# Tuning a minibinder for a 4'-phosphopantetheinyl transferase domain

The target is a 4'-phosphopantetheinyl transferase domain-containing protein from the Terrabacteria group.

Target sequence: MAARFAAKEAVMKALGVGLGNVRFREIEVTKDSSGRPSLTLHGTAAQLAADTGVRRWHLSLSHTSTVAEALVIAE

Starting binder: MTRRIKSISVEAVDDDDGRPVLRVDFAYIDETEDRRRLIMREMYADISDPESIRKLVKLVVELIRKILSQ

Structure prediction before any mutation:
């Protein structure tokens, strides 16, 4: 669960917004058809991504016994 | 292809469960003639565990070195 939260924060940071401009529920962590995690943006978040020129999002979540990581790519 | 660091921030924060963690937000841009990617790595380690902190610091240094060697 912490990794899903980290992914949402990374998206908000990429869009240049803080809490209140985009709701966490507008940034959805889902699984694609192959079972890999993916990002889907809704509402205001989706519009802001389009205005910023982001066309695709990639998400990778991982952890070891020591470090947890969310990797988010916006292109 | 070029890569440049956009930002690095280090914070001591509480996670969703109220546990103190060290968070590193590492953002860099990866650019070619036909595309531009913003890559964001948010990395967390238990701030009370020295081994976890050492591993996190090592990863950050490796990322910096890799990007700057372009």
């Amino acid at each position: 669960m912490a990794a899903r939260f980290a992914a949402k924060e990374a998206v908000m940071k990429a869009l240049g917004v803080g809490l209140g401009n985009v709701r966490f529920r507008e940034i959805e962590v889902t699984k694609d058809s192959s079972g890999r995690p993916s990002l889907t943006l809704h509402g205001t978040a989706a519009q802001l991504a389009a205005d910023t020129g982001v066309r695709r999002w990639h998400l990778s979540l991982s952890h070891t016994s020591t470090v947890a990581e969310a990797l988010v790519i916006a292109e | 292809m070029t890569r440049r660091i956009k930002s690095i921030s280090v914070e001591a924060v509480d996670d969703d469960d109220g546990r103190p963690v060290l968070r590193v937000d590492f953002a860099y841009i990866d650019e070619t003639e036909d595309r531009r990617r913003l890559i964001m790595r948010e990395m967390y380690a238990d701030i009370s565990d020295p081994e976890s902190i050492r591993k996190l610091v090592k990863l950050v240094v490796e990322l910096i070195r890799k990007i700057l060697s372009q």

Every structure here is a model and every outcome a prediction, with nothing measured.

## 1. Positions 42 and 44

Q: Would leucine in place of Glu42 and glycine in place of Tyr44, on the binder's third strand, tighten or loosen its grip?

A: Loosen it greatly, the prediction says. Both original residues pair backbones with a target strand, and they reach helical target residues: Glu9 and Ala10 from Glu42, Ala6 from Tyr44. The mutant cannot be placed reliably, and neither substitution can be singled out.

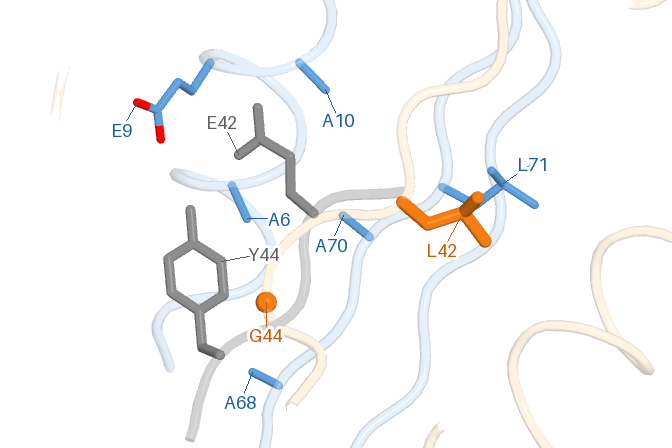
Leu42 and Gly44 near target Ala6, Glu9 and Ala10, with old side chains gray, new ones orange and target residues blue. Throughout, dashed lines are the polar contacts of just the one model drawn; the discussion ignores those that don't recur across predictions.

## 2. Position 36

Q: True or false: proline in place of Arg36, on the third strand, strengthens binding.

A: False; predicted binding is essentially unchanged. Either residue only grazes target Ala74 and Glu75, so little seems at stake.

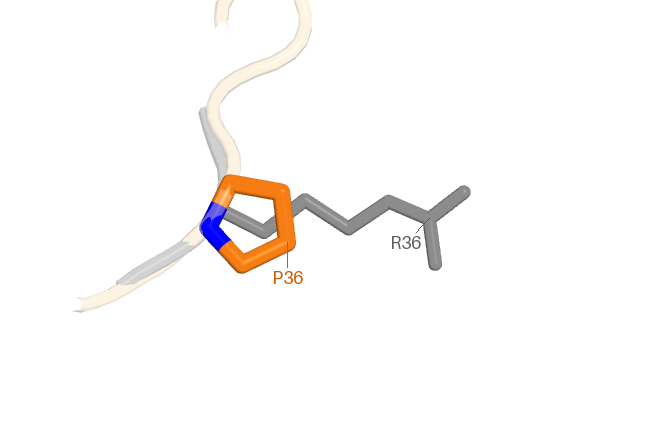
Proline in place of Arg36, with no target residue close enough to draw.

## 3. Position 38

Q: Will methionine in place of Leu38, on the same strand, engage the target more strongly?

A: No, about as strongly in the model. Both hydrophobic residues rest against target Ala14 and form a backbone hydrogen bond with target Ala74.

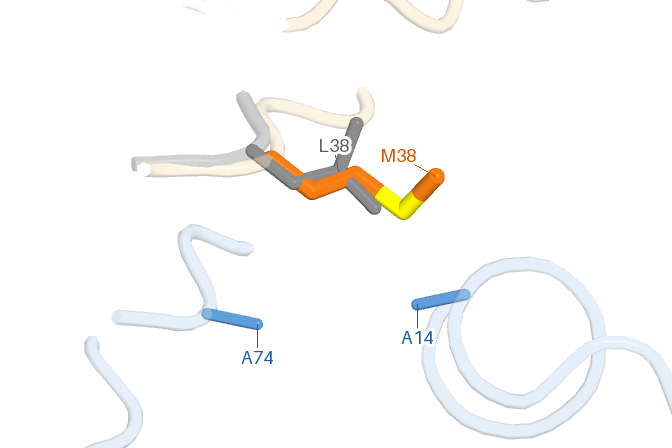
Methionine in place of Leu38, beside target Ala14 and Ala74.

## 4. Position 59

Q: Does the mutant with lysine in place of Leu59, in the binder's helix, bind less well?

A: No, it is predicted to bind about as well. Packing against target Val67 gives way to a salt bridge with target Glu69, apparently an even trade.

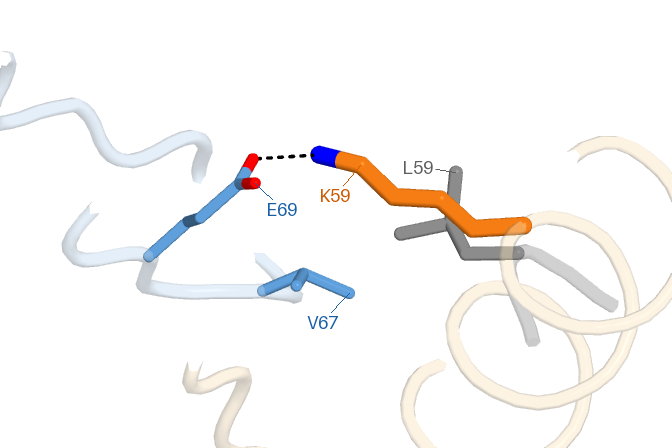
Lysine in place of Leu59, beside target Val67 and Glu69.

## 5. Position 42

Q: Does tyrosine in place of Glu42 favor or disfavor binding?

A: It strongly favors predicted binding, and this mutant becomes the current lead. Glutamate puts a negative charge beside target Glu9. Tyrosine keeps the hydrogen bonds and the packing against target Glu9 and Ala10, and also reaches target Ala6. Relieving repulsion while covering more helix probably explains the gain, which comes even though binder Arg23 loses its salt bridge to target Glu9.

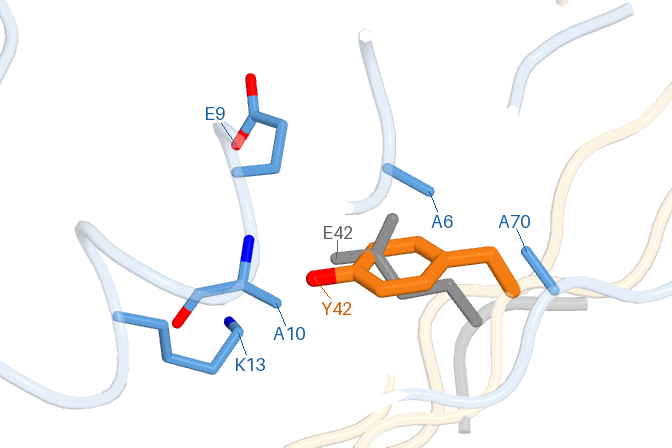
Tyrosine in place of Glu42, beside target Ala6, Glu9 and Ala10.

## 6. Positions 41 and 52

Q: Is it worth putting valine in place of Arg41, on the third strand, and aspartate in place of Ser52, in the helix?

A: Probably not; predicted binding falls steeply. Valine gives up arginine's salt bridge to target Glu69 and most of its contact with target Leu71. Aspartate hydrogen-bonds to target Thr66 but lacks serine's packing there. Either change could be responsible.

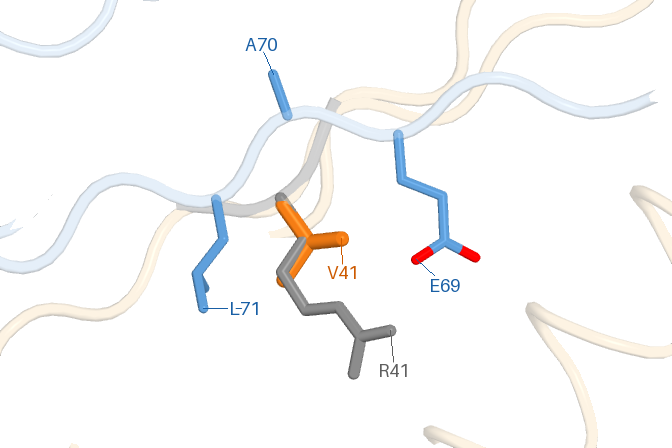
Valine in place of Arg41, near target Glu69 and Leu71.

## 7. Position 43

Q: Would leucine in place of Met43, on the third strand, tighten or loosen the grip?

A: Neither, according to the model. Leucine still lies against target Glu69 and adds target Val67, but an extra contact need not bring a gain. Met43 stays.

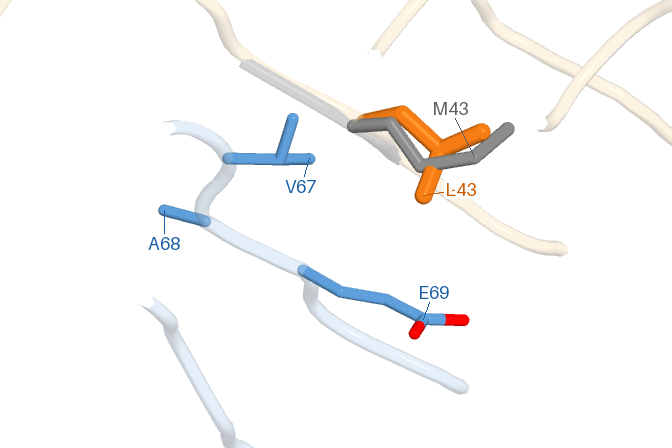
Leucine in place of Met43, beside target Val67 and Glu69.

## 8. Position 52

Q: True or false: aspartate in place of Ser52, alone, strengthens binding.

A: False; predicted binding gets much weaker. Serine nestles against Thr66 in a target loop and hydrogen-bonds to its backbone. Aspartate hardly meets that residue, and binder Glu51 loses touch with it too. This substitution could by itself account for the sixth mutant's decline.

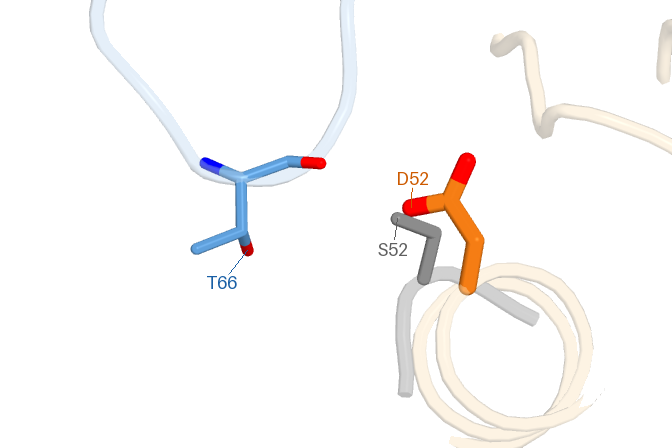
Aspartate in place of Ser52, near target Thr66.

## 9. Positions 36 and 38

Q: Will methionine in place of Arg36 and tyrosine in place of Leu38 engage the target more strongly?

A: No, far less strongly in the prediction. Position 36 remains peripheral, while Tyr38 keeps leucine's contacts and adds target Lys13. Binder Ala27, Tyr42 and Lys55 lose their packing against target Lys13, Glu9 and Thr66, respectively. The ring may displace its neighbors, though it is not tested alone.

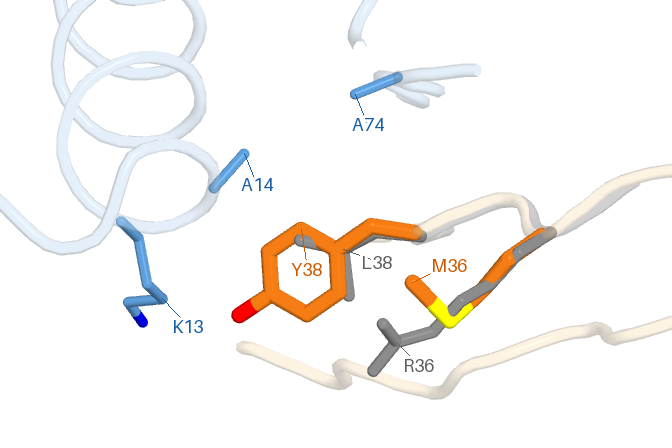
Tyr38 and Met36 replacing leucine and arginine, with target Lys13, Ala14 and Ala74.

## 10. Positions 23 and 56

Q: Does the mutant with isoleucine in place of both Arg23, on the second strand, and Leu56, in the helix, bind less well than the current lead?

A: Yes, much less well, as modeled. Ile23 gains packing against target Phe5, but Ile56 nearly loses leucine's contact with target Val67. Binder Glu51, Ser52 and Lys55 all stop packing against target Thr66. A poorly seated helix is plausible, although either substitution could contribute.

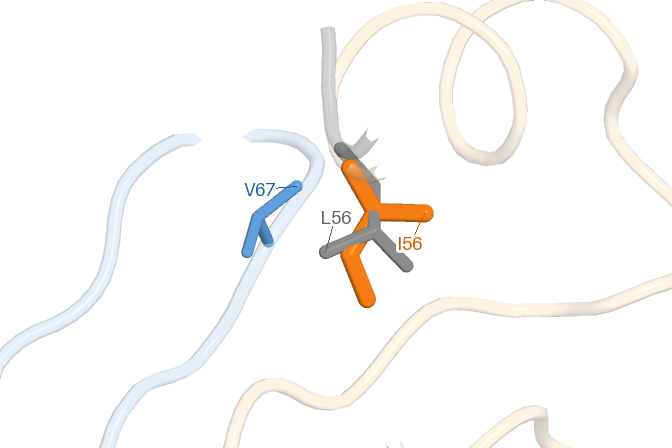
Isoleucine in place of Leu56, near target Val67.

## 11. Positions 25 and 37

Q: Do alanine in place of Asp25, on the second strand, and tyrosine in place of Arg37, on the third, favor or disfavor binding?

A: They strongly disfavor predicted binding. Position 25 has no lasting target contact before or after, and tyrosine lies against target Ile73 and Glu75 as arginine does. The contacts do not explain the drop.

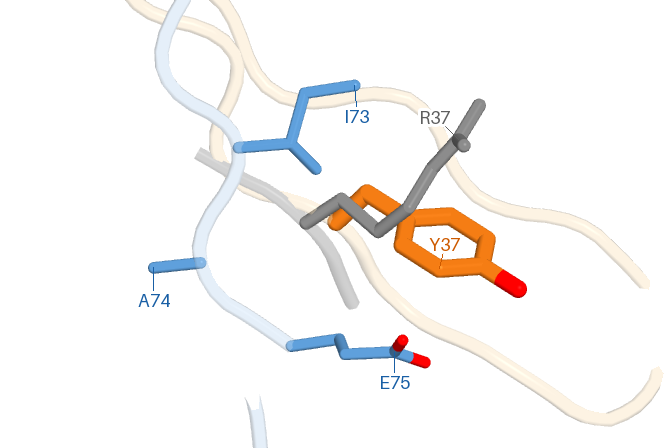
Tyrosine in place of Arg37, beside target Ile73 and Glu75.

## 12. Positions 41 and 42

Q: Is it worth putting alanine in place of Arg41 and aspartate in place of Tyr42?

A: Probably not; predicted binding drops sharply, with no dependable placement on the target. Alanine cannot form arginine's salt bridge to target Glu69, and aspartate would return a negative charge near target Glu9. Both may matter.

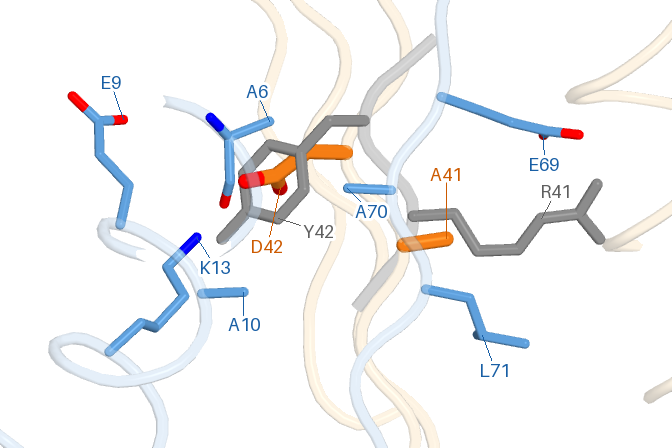
Asp42 and Ala41 replacing tyrosine and arginine, with target Glu9, Glu69 and Leu71.

## 13. Position 52

Q: Would isoleucine in place of Ser52 tighten or loosen the grip?

A: Loosen it considerably, the model says. Isoleucine touches target Thr66 without serine's hydrogen bond. Binder Glu51 and Lys55 lose that threonine, and binder Leu59 loses target Val67. Since aspartate also fares badly, this spot may need a small, neutral side chain.

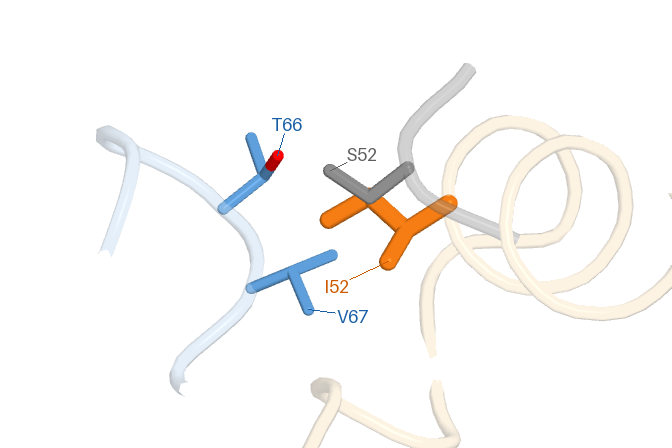
Isoleucine in place of Ser52, near target Thr66 and Val67.

## 14. Positions 27 and 42

Q: True or false: aspartate in place of Ala27, on the second strand, with leucine in place of Tyr42, strengthens binding.

A: False; predicted binding is about the same, so the current lead stands. Asp27 turns packing against target Lys13 into a salt bridge. Leu42 keeps target Ala6 but loses target Glu9 and Ala10. The effects may cancel, or being uncharged may be what counts most at position 42.

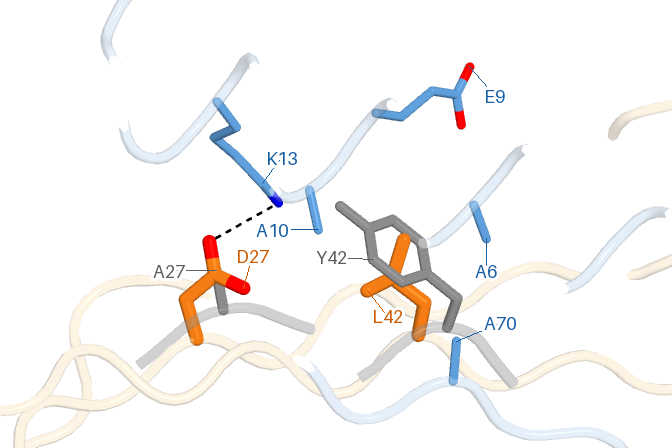
Leu42 and Asp27 replacing tyrosine and alanine, with target Ala6, Glu9, Ala10 and Lys13.

## 15. Positions 38 and 44

Q: Will lysine in place of Leu38 and tryptophan in place of Tyr44 engage the target more strongly?

A: Yes, more strongly in the prediction, and both carry forward in the current lead. Lysine keeps leucine's contacts and adds a hydrogen bond to the backbone of target Ala14. Tyrosine packs only against target Ala68, whereas tryptophan spans target Ala2, Ala3, Ala6, Ala68, Glu69 and Ala70. Small alanines plausibly leave room for a broad ring, but the credit cannot be divided between the substitutions.

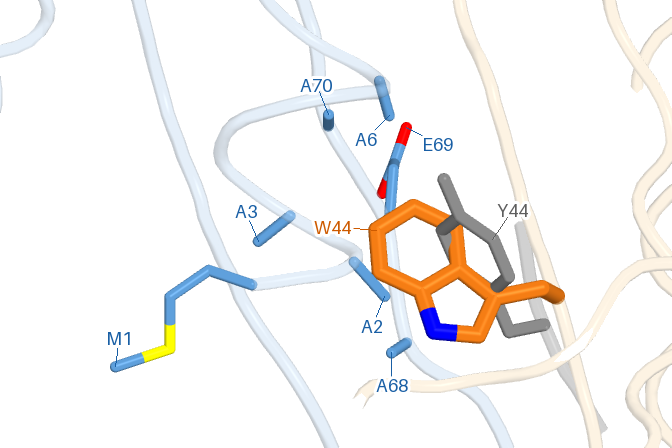
Tryptophan in place of Tyr44, among target Ala2, Ala3, Ala6, Ala68 and Ala70.

## 16. Position 21

Q: Does the mutant with leucine in place of Val21, on the second strand, bind less well?

A: Yes, less well, by prediction. Neither residue consistently touches the target, so the effect is probably indirect. Binder Asp16 loses contacts with target Met1 and Ala2, and binder Met40 with target Lys13.

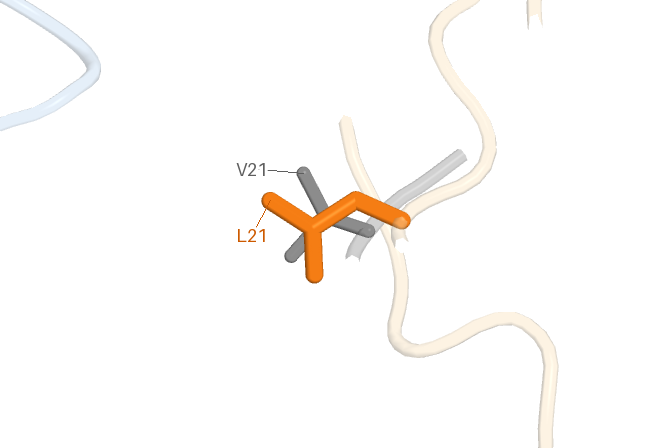
Leucine in place of Val21, with no target residue close enough to draw.

## 17. Positions 44 and 59

Q: Do glycine in place of Trp44 and arginine in place of Leu59 favor or disfavor binding?

A: They heavily disfavor predicted binding. Arg59 keeps target Val67 and adds a salt bridge to target Glu69. Gly44 retains only the backbone hydrogen bond to target Ala68, and binder Asp16 releases target Met1 and Ala2. Since lysine is tolerated at position 59, the missing ring is the likelier cause.

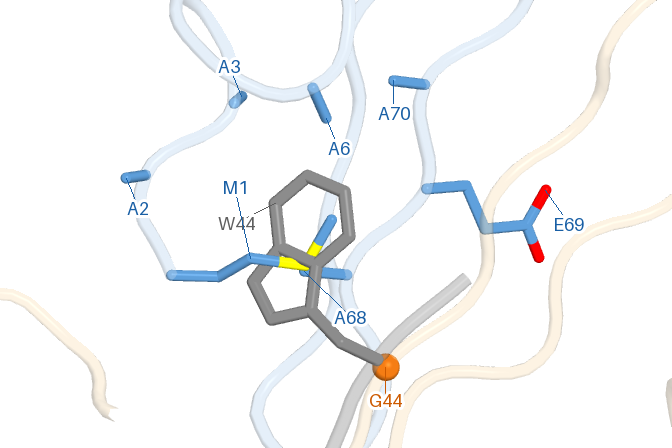
Glycine in place of Trp44, near target Ala2, Ala3, Ala6 and Ala68.

## What this target wants

The best design is the fifteenth mutant, with Lys38, Tyr42 and Trp44, and its predicted binding is far better than the starting binder's.

Final binder: MTRRIKSISVEAVDDDDGRPVLRVDFAYIDETEDRRRKIMRYMWADISDPESIRKLVKLVVELIRKILSQ

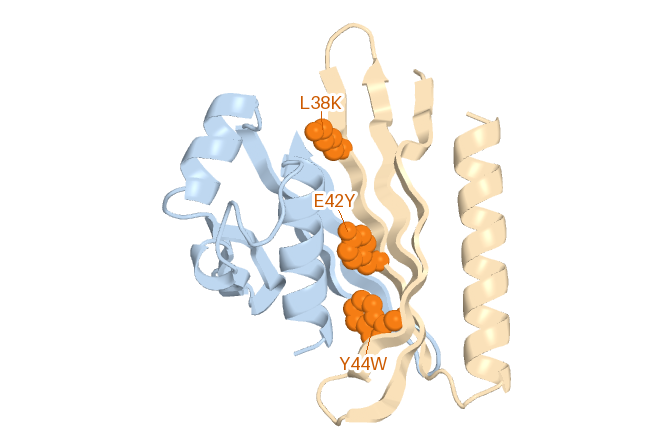
The final complex, with the target pale blue, the binder pale orange and side chains that differ from the start as orange spheres.

The predictions favor a binder strand whose positions 38, 40, 42 and 44 pair backbones with target Ala74, Val72, Ala70 and Ala68. Its side chains cover the target's alanine-rich helix: lysine, leucine or methionine at 38, methionine at 40, an uncharged residue such as tyrosine at 42, and a large aromatic at 44. Arg41 offers a complementary charge to target Glu69, while the binder's helix meets target Thr66 and Val67 with a small serine at 52 and leucine at 56.

The models argue against an acid at 42, aspartate or isoleucine at 52, and leucine at 21. Glycine at 44 and tyrosine at 38 also look unfavorable, though both appear only in double mutants. Positions 36, 43 and 59 tolerate the single substitutions tried, without predicted gain.